Nanobody mutants against a RimJ/RimL-family N-acetyltransferase

The residue that stands out at this site is a phenylalanine near the start of the target's chain, an aromatic side chain with lysine and arginine as close neighbours in the sequence. The target is a bacterial RimJ/RimL family protein N-acetyltransferase, and the binder is a nanobody. Everything below is computed, not measured: both the structures and the outcomes come from a model and its own scoring of the interface.

Target sequence: MHNNTGIKRFERIETQSLIFRRPRREDAEAIFARYASDPEVTRFLGWPRHKNIGDSLAFIEMSDTGWSGFPVGSYLIESRETGELLGSSGLVFETVLRASLGYVFARDAWGKGYATETALAMKEIGRMAGLIRLYALCHVENIRSARVLEKSGFLLEGTLRKQYDFPNIGEGGPGDVHVYGMVYSVREVD

Starting binder sequence: EVQLVESGGGLVQAGDSLRLSCTASGRIFSGYAMAWFRQAPGKEREFVSVITRRVSMADYADSVRGRFSISADSAKNTVYLQMNSLKPEDTAVYYCAVGNLRYLGGIDDESEYYHWGQGTQVTVSS

Computed backbone of the complex, before any changes:
Amino acid sequence: MHNNTGIKRFERIETQSLIFRRPRREDAEAIFARYASDPEVTRFLGWPRHKNIGDSLAFIEMSDTGWSGFPVGSYLIESRETGELLGSSGLVFETVLRASLGYVFARDAWGKGYATETALAMKEIGRMAGLIRLYALCHVENIRSARVLEKSGFLLEGTLRKQYDFPNIGEGGPGDVHVYGMVYSVREVD
Amino acid sequence: EVQLVESGGGLVQAGDSLRLSCTASGRIFSGYAMAWFRQAPGKEREFVSVITRRVSMADYADSVRGRFSISADSAKNTVYLQMNSLKPEDTAVYYCAVGNLRYLGGIDDESEYYHWGQGTQVTVSS
Repeated sequence: MHNNTGIKRFERIETQSLIFRRPRREDAEAIFARYASDPEVTRFLGWPRHKNIGDSLAFIEMSDTGWSGFPVGSYLIESRETGELLGSSGLVFETVLRASLGYVFARDAWGKGYATETALAMKEIGRMAGLIRLYALCHVENIRSARVLEKSGFLLEGTLRKQYDFPNIGEGGPGDVHVYGMVYSVREVD
Repeated sequence: EVQLVESGGGLVQAGDSLRLSCTASGRIFSGYAMAWFRQAPGKEREFVSVITRRVSMADYADSVRGRFSISADSAKNTVYLQMNSLKPEDTAVYYCAVGNLRYLGGIDDESEYYHWGQGTQVTVSS
């Protein structure tokens, strides 16, 4: 018996506390309202804070491009208990073997272990996607993100001076970043 | 080698619940997933649900989402499928499977699963 085409990907996933799902156009208002327009939430992100719903629609279009070009793309993150949108995460592929991890959570979702739960889920998704390397960049002052990455098993590989723009800090411009990385072991999957 | 034993099947009425169990015995390596598939008479075997072991992540076929719930006992090599609000179209032999999911075939690709149980019959009468 031949399998069907088997094209189901991890477009929707449940973890202990969270639901991860592919963004849809109707999510643009919630994305904007819950986290993407919030100055405190977006302070250390490498993309400009959203100024209108159109910016959130553009994110969804980029997410669709990622999903059509790679094994996975961006996820919205909802509370498993309440269904409320909490944030987003995903893998951004540089090649089919290397990707970066990002995440952002609405302010009221901070301090609840969600970022760590997310980073662990994204690591496993990266393994299933066939990655050799997964990494994340965080601003040197972003201590919360650094701790999440460390707790999730990423290693500090270095600090790059003024390497990446941080458009939401002060007048914008380049800042120093920590590079946290991990390399998947083939032997552990055997 | 890994051997899988399913249990919990039976005959029930529409609207009832059943809980299936699948226990894997033998040497089990981290990073694999355990899944349920089902095959109705005259139909192809289809994906029902999966849970991964390294990080507990679950997904479901659209036809069962909201009615079925998969869980695992991390101290045991056992997964459970809680089936609520059963319908006659859920009638099938339910198979437990173990795989080390790879990106090539996806979670519903039978070729990603290399150990299979013998199945347990679930019959839902109207």

That phenylalanine is the target's Phe10, flanked by Lys8, Arg9 and Arg12. In the starting design, Leu101 and Ile107 of the binder's CDR3 packed against it. CDR2 covered another part of the site, with Val55 and Met57 on the helix around Leu120 and Glu124, Arg54 in a salt bridge with Glu188, and Asp59 in a salt bridge with Lys8. This design was the first reference. Each mutant was compared with the reference of its time, and replaced it only if it was predicted to be better.

With leucine 101 to phenylalanine, the binder likely ranked far below the reference. Leu101, in CDR3, had packed on the target's Phe10 and Met128. The model found no placement it could trust for the mutant, so the new contacts are unknown. One plausible reason is size: the aromatic ring is bulkier than leucine and may not have fitted the same space.

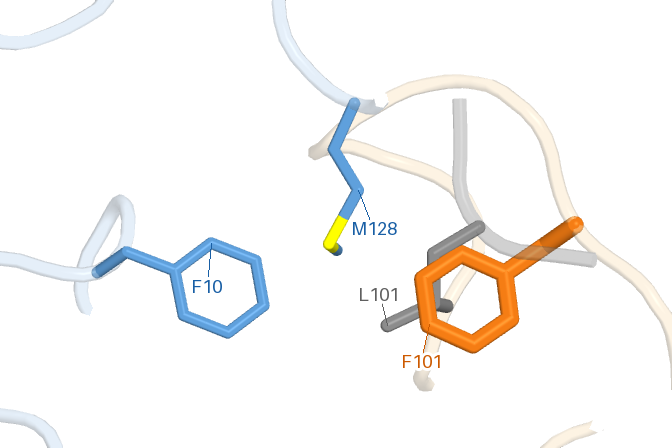
Leucine 101 to phenylalanine in close-up, with the old side chain gray, the new one orange, and the target's Phe10 and Met128 in blue. Each close-up shows one of several predicted models, with close polar atoms joined by dashes; the description keeps to bonds found in a majority of the models.

Arginine 54 to alanine vs. the reference: much weaker, by prediction. Arg54 sits in CDR2, where it made a salt bridge with the target's Glu188 while lying close to the like-charged Arg127. Alanine has no charge to offer Glu188, which probably mattered here, although the mutant's own pose was too uncertain to read.

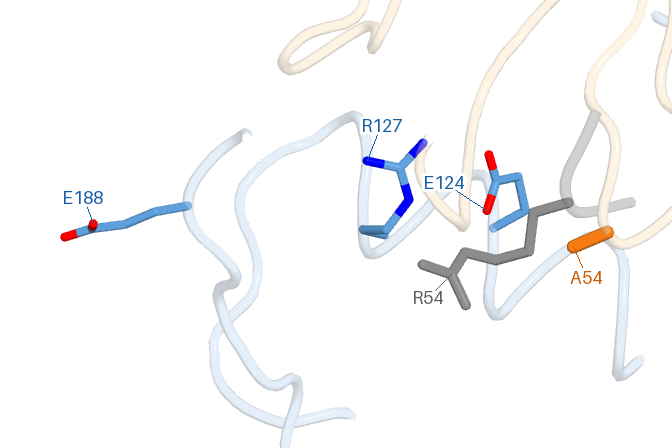
Arginine 54 to alanine, drawn with the target's Glu124, Arg127 and Glu188.

The next mutant carried serine 30 to proline, arginine 54 to serine and isoleucine 107 to phenylalanine together. The model suggested that this set left affinity for the target much lower than before. Ser30, in CDR1, had only grazed Glu188; Arg54 held its salt bridge with that residue; Ile107, in CDR3, packed on Lys8 and Phe10 and shared a backbone hydrogen bond with Lys8. No reliable pose came back. Losing the charge at 54 may have contributed, but the edits came together and the blame cannot be divided.

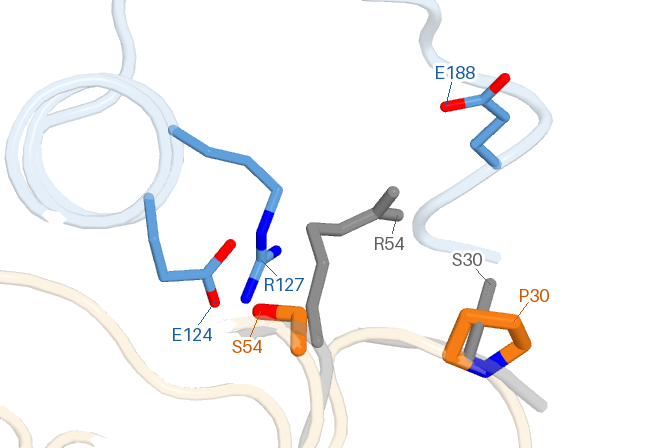
Serine 30 to proline and arginine 54 to serine, laid onto the earlier design's pose, with the target's Glu124, Arg127 and Glu188.

Introducing isoleucine 107 to glycine into the binder was expected to weaken binding to the target greatly. The reference had Ile107 against the target's Lys8 and Phe10. Glycine has no side chain to pack there, and that loss of hydrophobic surface is the likely reason. The mutant's binding mode stayed unresolved.

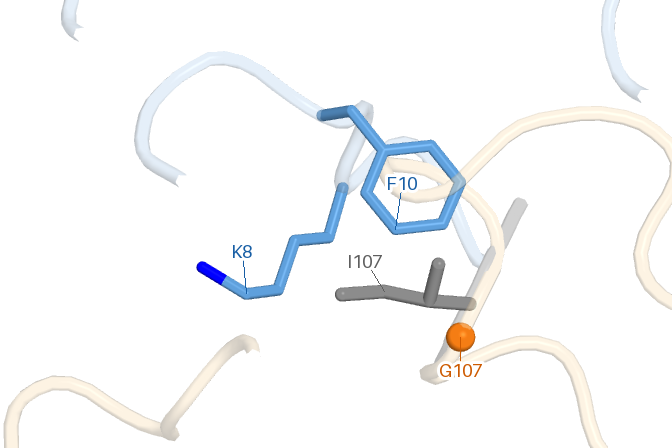
Isoleucine 107 to glycine, laid onto the earlier design's pose, with the target's Lys8 and Phe10.

With isoleucine 107 to threonine, the binder likely ranked far below the reference. The same packing on Lys8 and Phe10 was at stake. Threonine is smaller than isoleucine and carries a polar hydroxyl, so it probably made a poorer partner for an aromatic residue. Again the model could not settle on a pose.

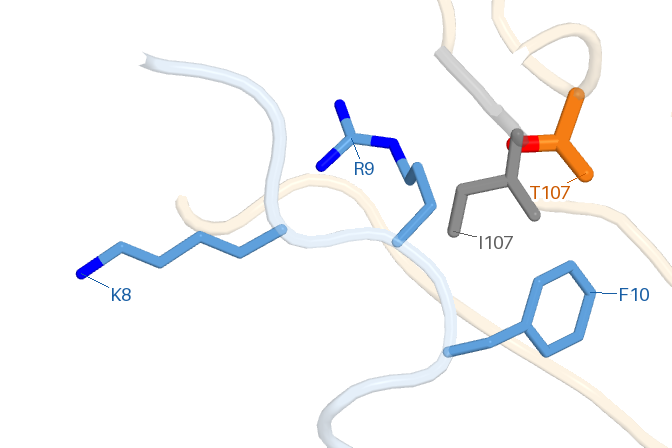
Isoleucine 107 to threonine, with the target's Lys8, Arg9 and Phe10.

Asparagine 100 to phenylalanine vs. the reference: much weaker, by prediction. Asn100, in CDR3, had hydrogen-bonded to the target's Arg127. Phenylalanine is larger and its side chain cannot form an ordinary hydrogen bond, so either the bulk or the lost polarity could be responsible. With no dependable pose, the two cannot be told apart.

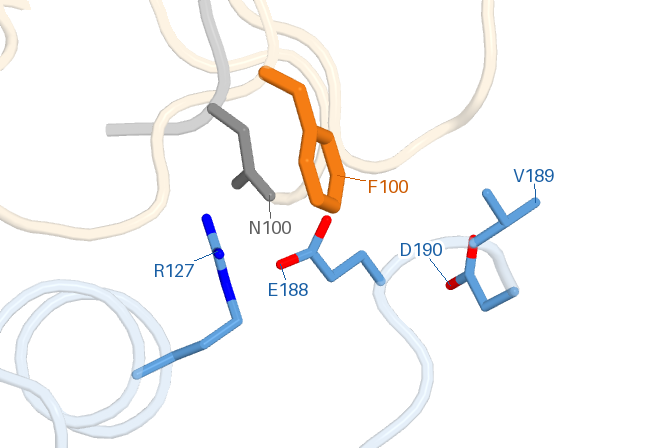
Asparagine 100 to phenylalanine, with the target's Arg127, Glu188, Val189 and Asp190.

The model suggested that glycine 31 to leucine left affinity for the target much lower than before. Gly31, in CDR1, had made only slight contact with the target's Arg127, so little direct binding was there to lose. The added bulk of leucine beside a charged residue may have been the problem, but the mutant's placement was too doubtful to confirm it.

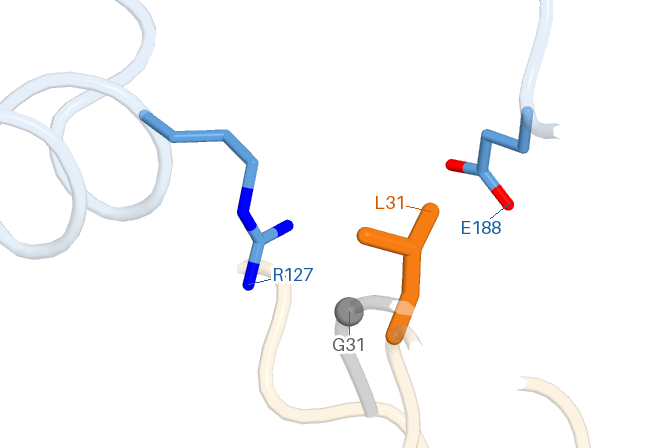
Glycine 31 to leucine, with the target's Arg127 and Glu188.

Introducing alanine 58 to threonine was expected to weaken binding to the target greatly. Ala58, in CDR2, paired with the target's Glu14 through a hydrogen bond between the two backbones. Threonine has the same backbone groups, so the edit did not remove that bond outright; its larger side chain may have disturbed the close approach. The model gave no firm pose to check this against.

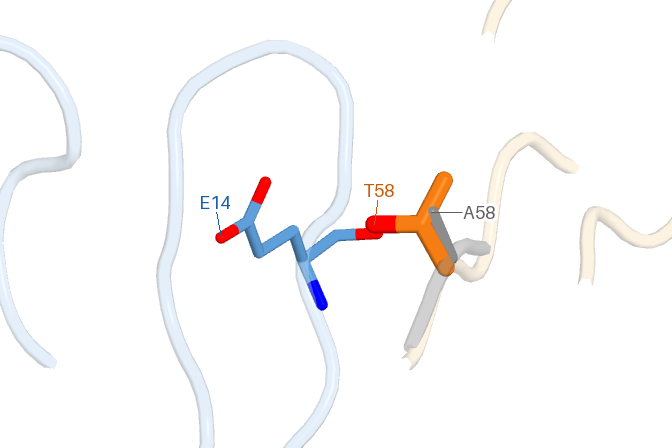
Alanine 58 to threonine, laid onto the earlier design's pose, with the target's Glu14.

With phenylalanine 29 to tyrosine, the binder likely ranked above the reference, and this mutant became the new reference. Residue 29, in CDR1, had brushed the target's Asp190 as phenylalanine and kept no steady contact as tyrosine. The visible changes were elsewhere: Val50, Thr52 and Asp59 of the binder now packed on Phe10, while Asn100 gave up its hydrogen bond to Arg127. The tyrosine's own contacts do not explain the gain, though the fuller cover of Phe10 may have helped.

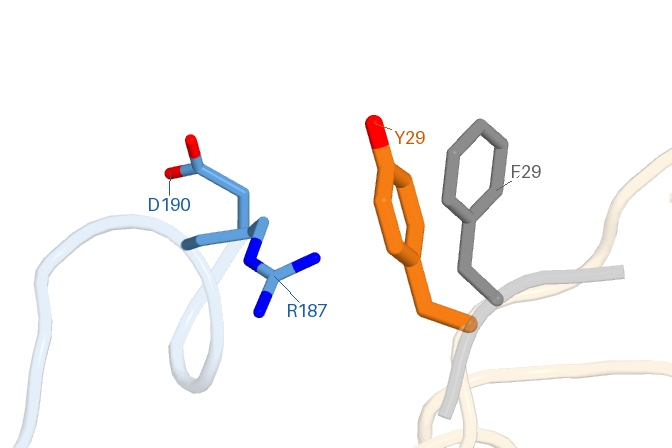
Phenylalanine 29 to tyrosine, with the target's Arg187 and Asp190.

Leucine 101 to aspartate vs. the new reference: much weaker, by prediction. In this reference Leu101 packed on the target's Met128 alone. Aspartate is charged and poorly suited to packing against methionine, which probably outweighed any attraction to the nearby Arg127. No convincing pose emerged.

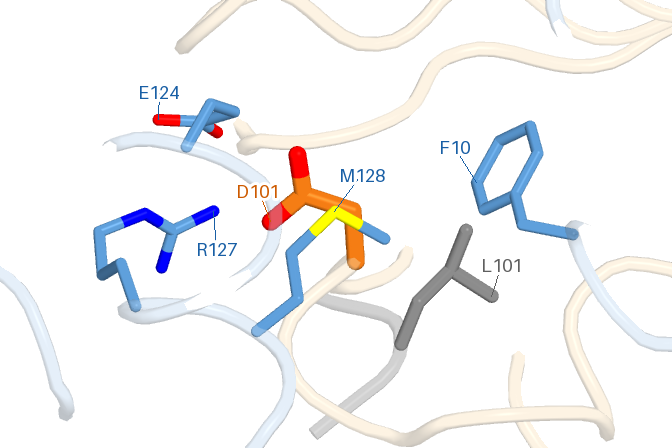
Leucine 101 to aspartate, laid onto the earlier design's pose, with the target's Phe10, Glu124, Arg127 and Met128.

The model suggested that tyrosine 103 to threonine left affinity for the target much lower than before. Tyr103, in CDR3, had shared a backbone hydrogen bond with Met128 and packed on Gly130; threonine kept only a light touch on Met128. Leu101 gained a backbone hydrogen bond to Arg127 and Leu104 moved onto Phe10, but Thr52 left Phe10 and Arg54 lost its salt bridge with Glu188. The smaller, non-aromatic side chain was probably a poor substitute.

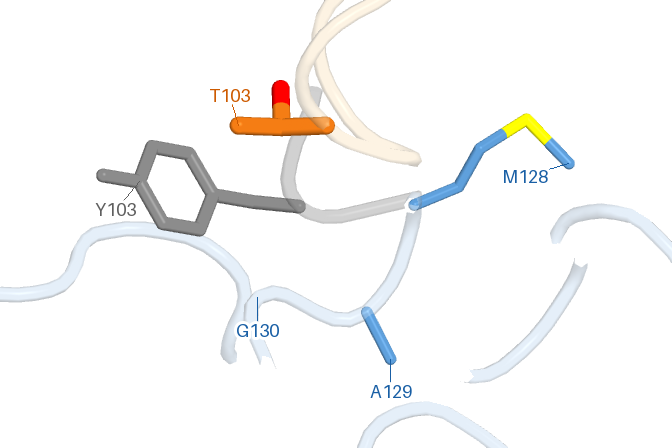
Tyrosine 103 to threonine, with the target's Met128, Ala129 and Gly130.

Another mutant combined tyrosine 32 to tryptophan, valine 50 to alanine and valine 55 to threonine. Introducing the three together was expected to weaken binding to the target greatly. Tyr32, in CDR1, had barely met Asp190, whereas in CDR2 Val50 packed on Phe10 and Val55 on Leu120 and Glu124. Less hydrophobic surface at 50 and 55 may have hurt, but no edit can be singled out, and the pose was not trustworthy.

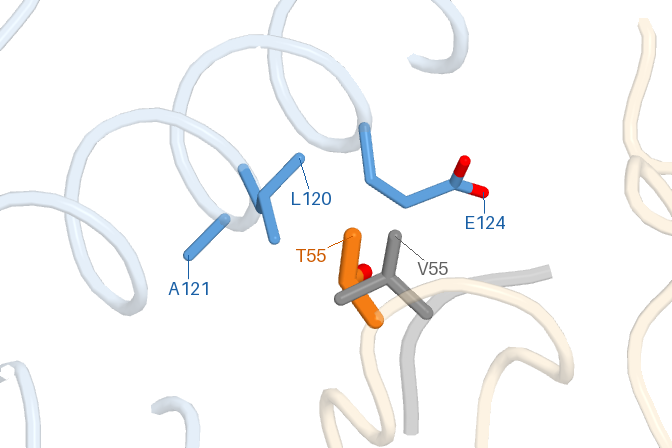
Valine 55 to threonine, with the target's Leu120, Ala121 and Glu124.

With arginine 54 to serine, now on its own, the binder likely ranked far below the reference. Arg54 had by this point reached both Glu124 and Glu188, packing on them and forming salt bridges. Serine is short and uncharged, so it could not replace those attractions, which is the probable cause. The mutant's pose remained unclear.

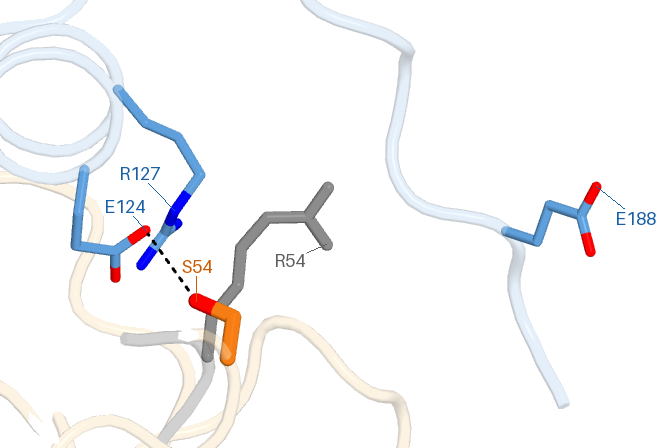
Arginine 54 to serine, with the target's Glu124, Arg127 and Glu188.

Aspartate 59 to leucine vs. the reference: much stronger, by prediction, and it was carried forward as the new reference. Asp59, in CDR2, had held a salt bridge with Lys8 while packing on Phe10. Leucine gave up the salt bridge and packed on Arg9, Phe10 and Ile13. The pose shifted: Phe47 reached Arg9, Leu104 reached Phe10 and Leu101 gained a backbone hydrogen bond to Arg127, while Val50 and Thr52 left Phe10 and Arg54 lost Glu188. A hydrophobic side chain probably suited Phe10 and Ile13 better than a charged one.

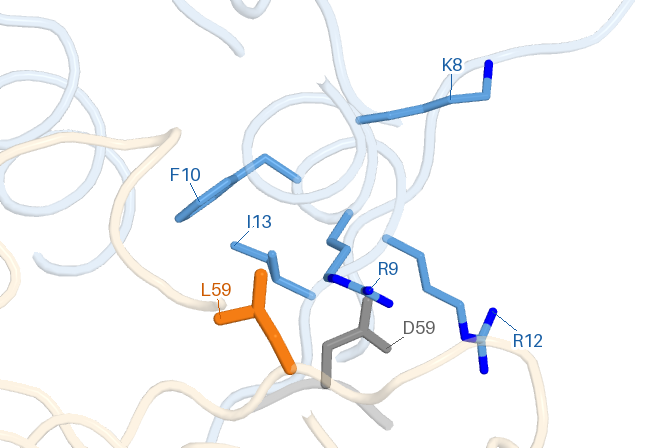
Aspartate 59 to leucine, with the target's Lys8, Arg9, Phe10, Arg12 and Ile13.

The model suggested that isoleucine 107 to leucine left affinity for the target much lower than before. In the shifted pose Ile107 packed on Gly6, Arg9 and Phe10; leucine kept only Phe10. The two side chains are equally hydrophobic in broad terms and equal in size, so the difference in branching is the likely reason.

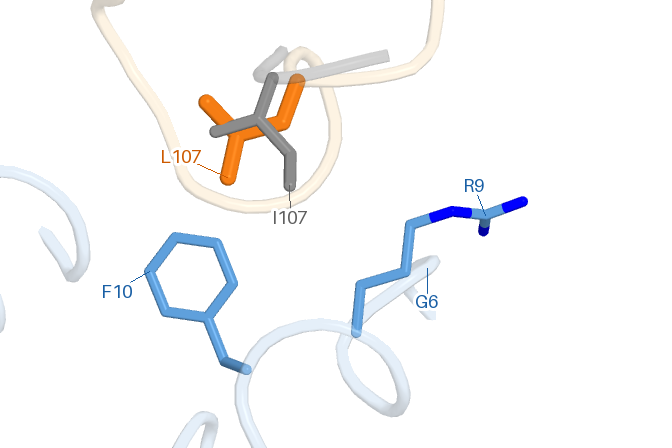
Isoleucine 107 to leucine, with the target's Gly6, Arg9 and Phe10.

Introducing tyrosine 103 to leucine was expected to weaken binding to the target greatly. Tyr103 now only skimmed Met128, whereas leucine packed on Phe10, Val72, Met128 and Ala129 and formed a backbone hydrogen bond with Met128. Against that, Arg54 lost its salt bridge with Glu124, Leu59 left Arg9 and Leu101 lost its backbone hydrogen bond to Arg127. Those losses may matter, but the contacts as a whole do not explain so large a drop.

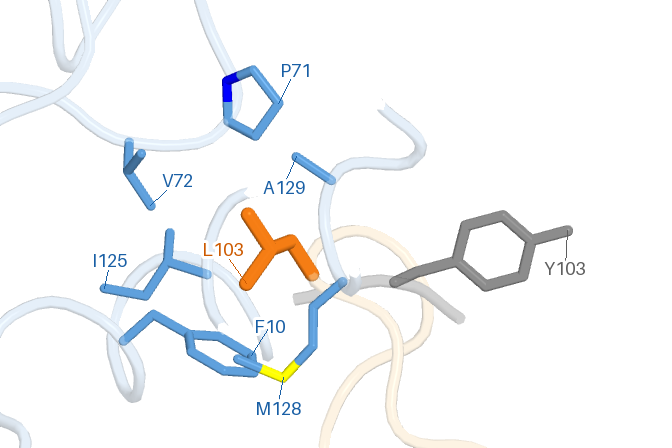
Tyrosine 103 to leucine, with the old binder laid onto the new pose and the target's Phe10, Pro71, Val72, Ile125, Met128 and Ala129.

A further mutant joined glycine 31 to alanine, tyrosine 32 to aspartate and serine 56 to tyrosine. With these edits, the binder likely ranked above the reference, and it took over that role. Residue 31 had no steady contact before or after. Tyr32 had only touched Arg187, but Asp32 formed a salt bridge with Arg127. In CDR2, position 56 went from light contact to packing on Thr15 and Gln16, and Met57 also reached Ala121. Arg54 lost its salt bridge with Glu124. Opposite charges at 32 and a larger side chain at 56 are plausible sources of the gain, but the edits were not separated.

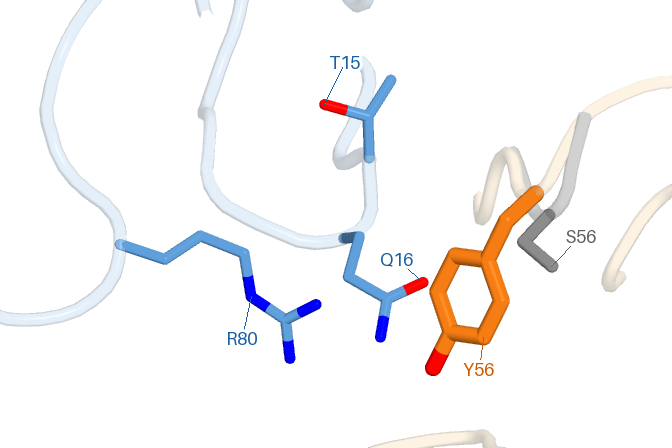
Serine 56 to tyrosine, with the target's Thr15, Gln16 and Arg80.

The best design overall was this one, with tyrosine 29, alanine 31, aspartate 32, tyrosine 56 and leucine 59. It was predicted to be far better than the start.

Final binder sequence: EVQLVESGGGLVQAGDSLRLSCTASGRIYSADAMAWFRQAPGKEREFVSVITRRVYMALYADSVRGRFSISADSAKNTVYLQMNSLKPEDTAVYYCAVGNLRYLGGIDDESEYYHWGQGTQVTVSS

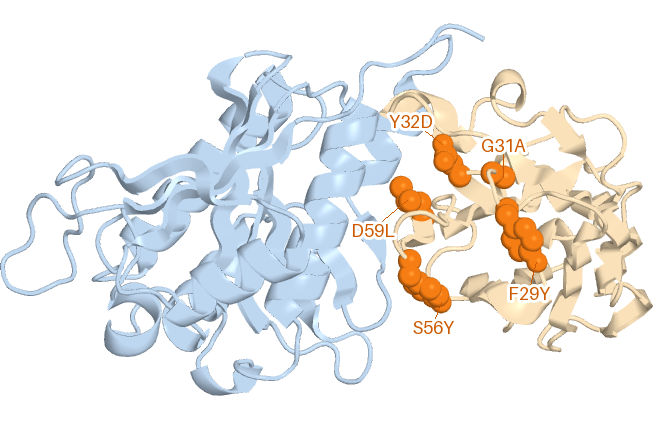
The whole final complex, with the target pale blue, the binder pale orange, and the side chains that differ from the start shown as orange spheres.

What the predictions favor is a hydrophobic grip on the target's Phe10, with charge placed around it. Position 59 wanted leucine rather than aspartate. Position 107 wanted isoleucine: glycine, threonine and even leucine fared much worse alone, and phenylalanine did so in company. Leu104 also packed on Phe10 in the final design, along with Ile7, Pro71, Met128 and Ala129, but was never varied. At 101, leucine was favored over both a bulkier aromatic and an acid.

Position 54 favored arginine over alanine or serine. Its salt bridges to Glu124 and Glu188 are the obvious reason, yet the final design lacked both, so they cannot be the whole story. Asp32 facing Arg127 and Tyr56 on Thr15 and Gln16 look useful, though only as part of a group. An acid near this arginine-rich surface is no safe bet by itself, as positions 59 and 101 show.

Some positions are best left alone or kept small. Tyr103 tolerated neither threonine nor leucine, and Ala58 did not accept threonine. At 31, leucine was unfavorable, while alanine was accepted alongside other edits. Phenylalanine at 100 is also best avoided, although the asparagine's hydrogen bond to Arg127 seems dispensable, since later references did without it.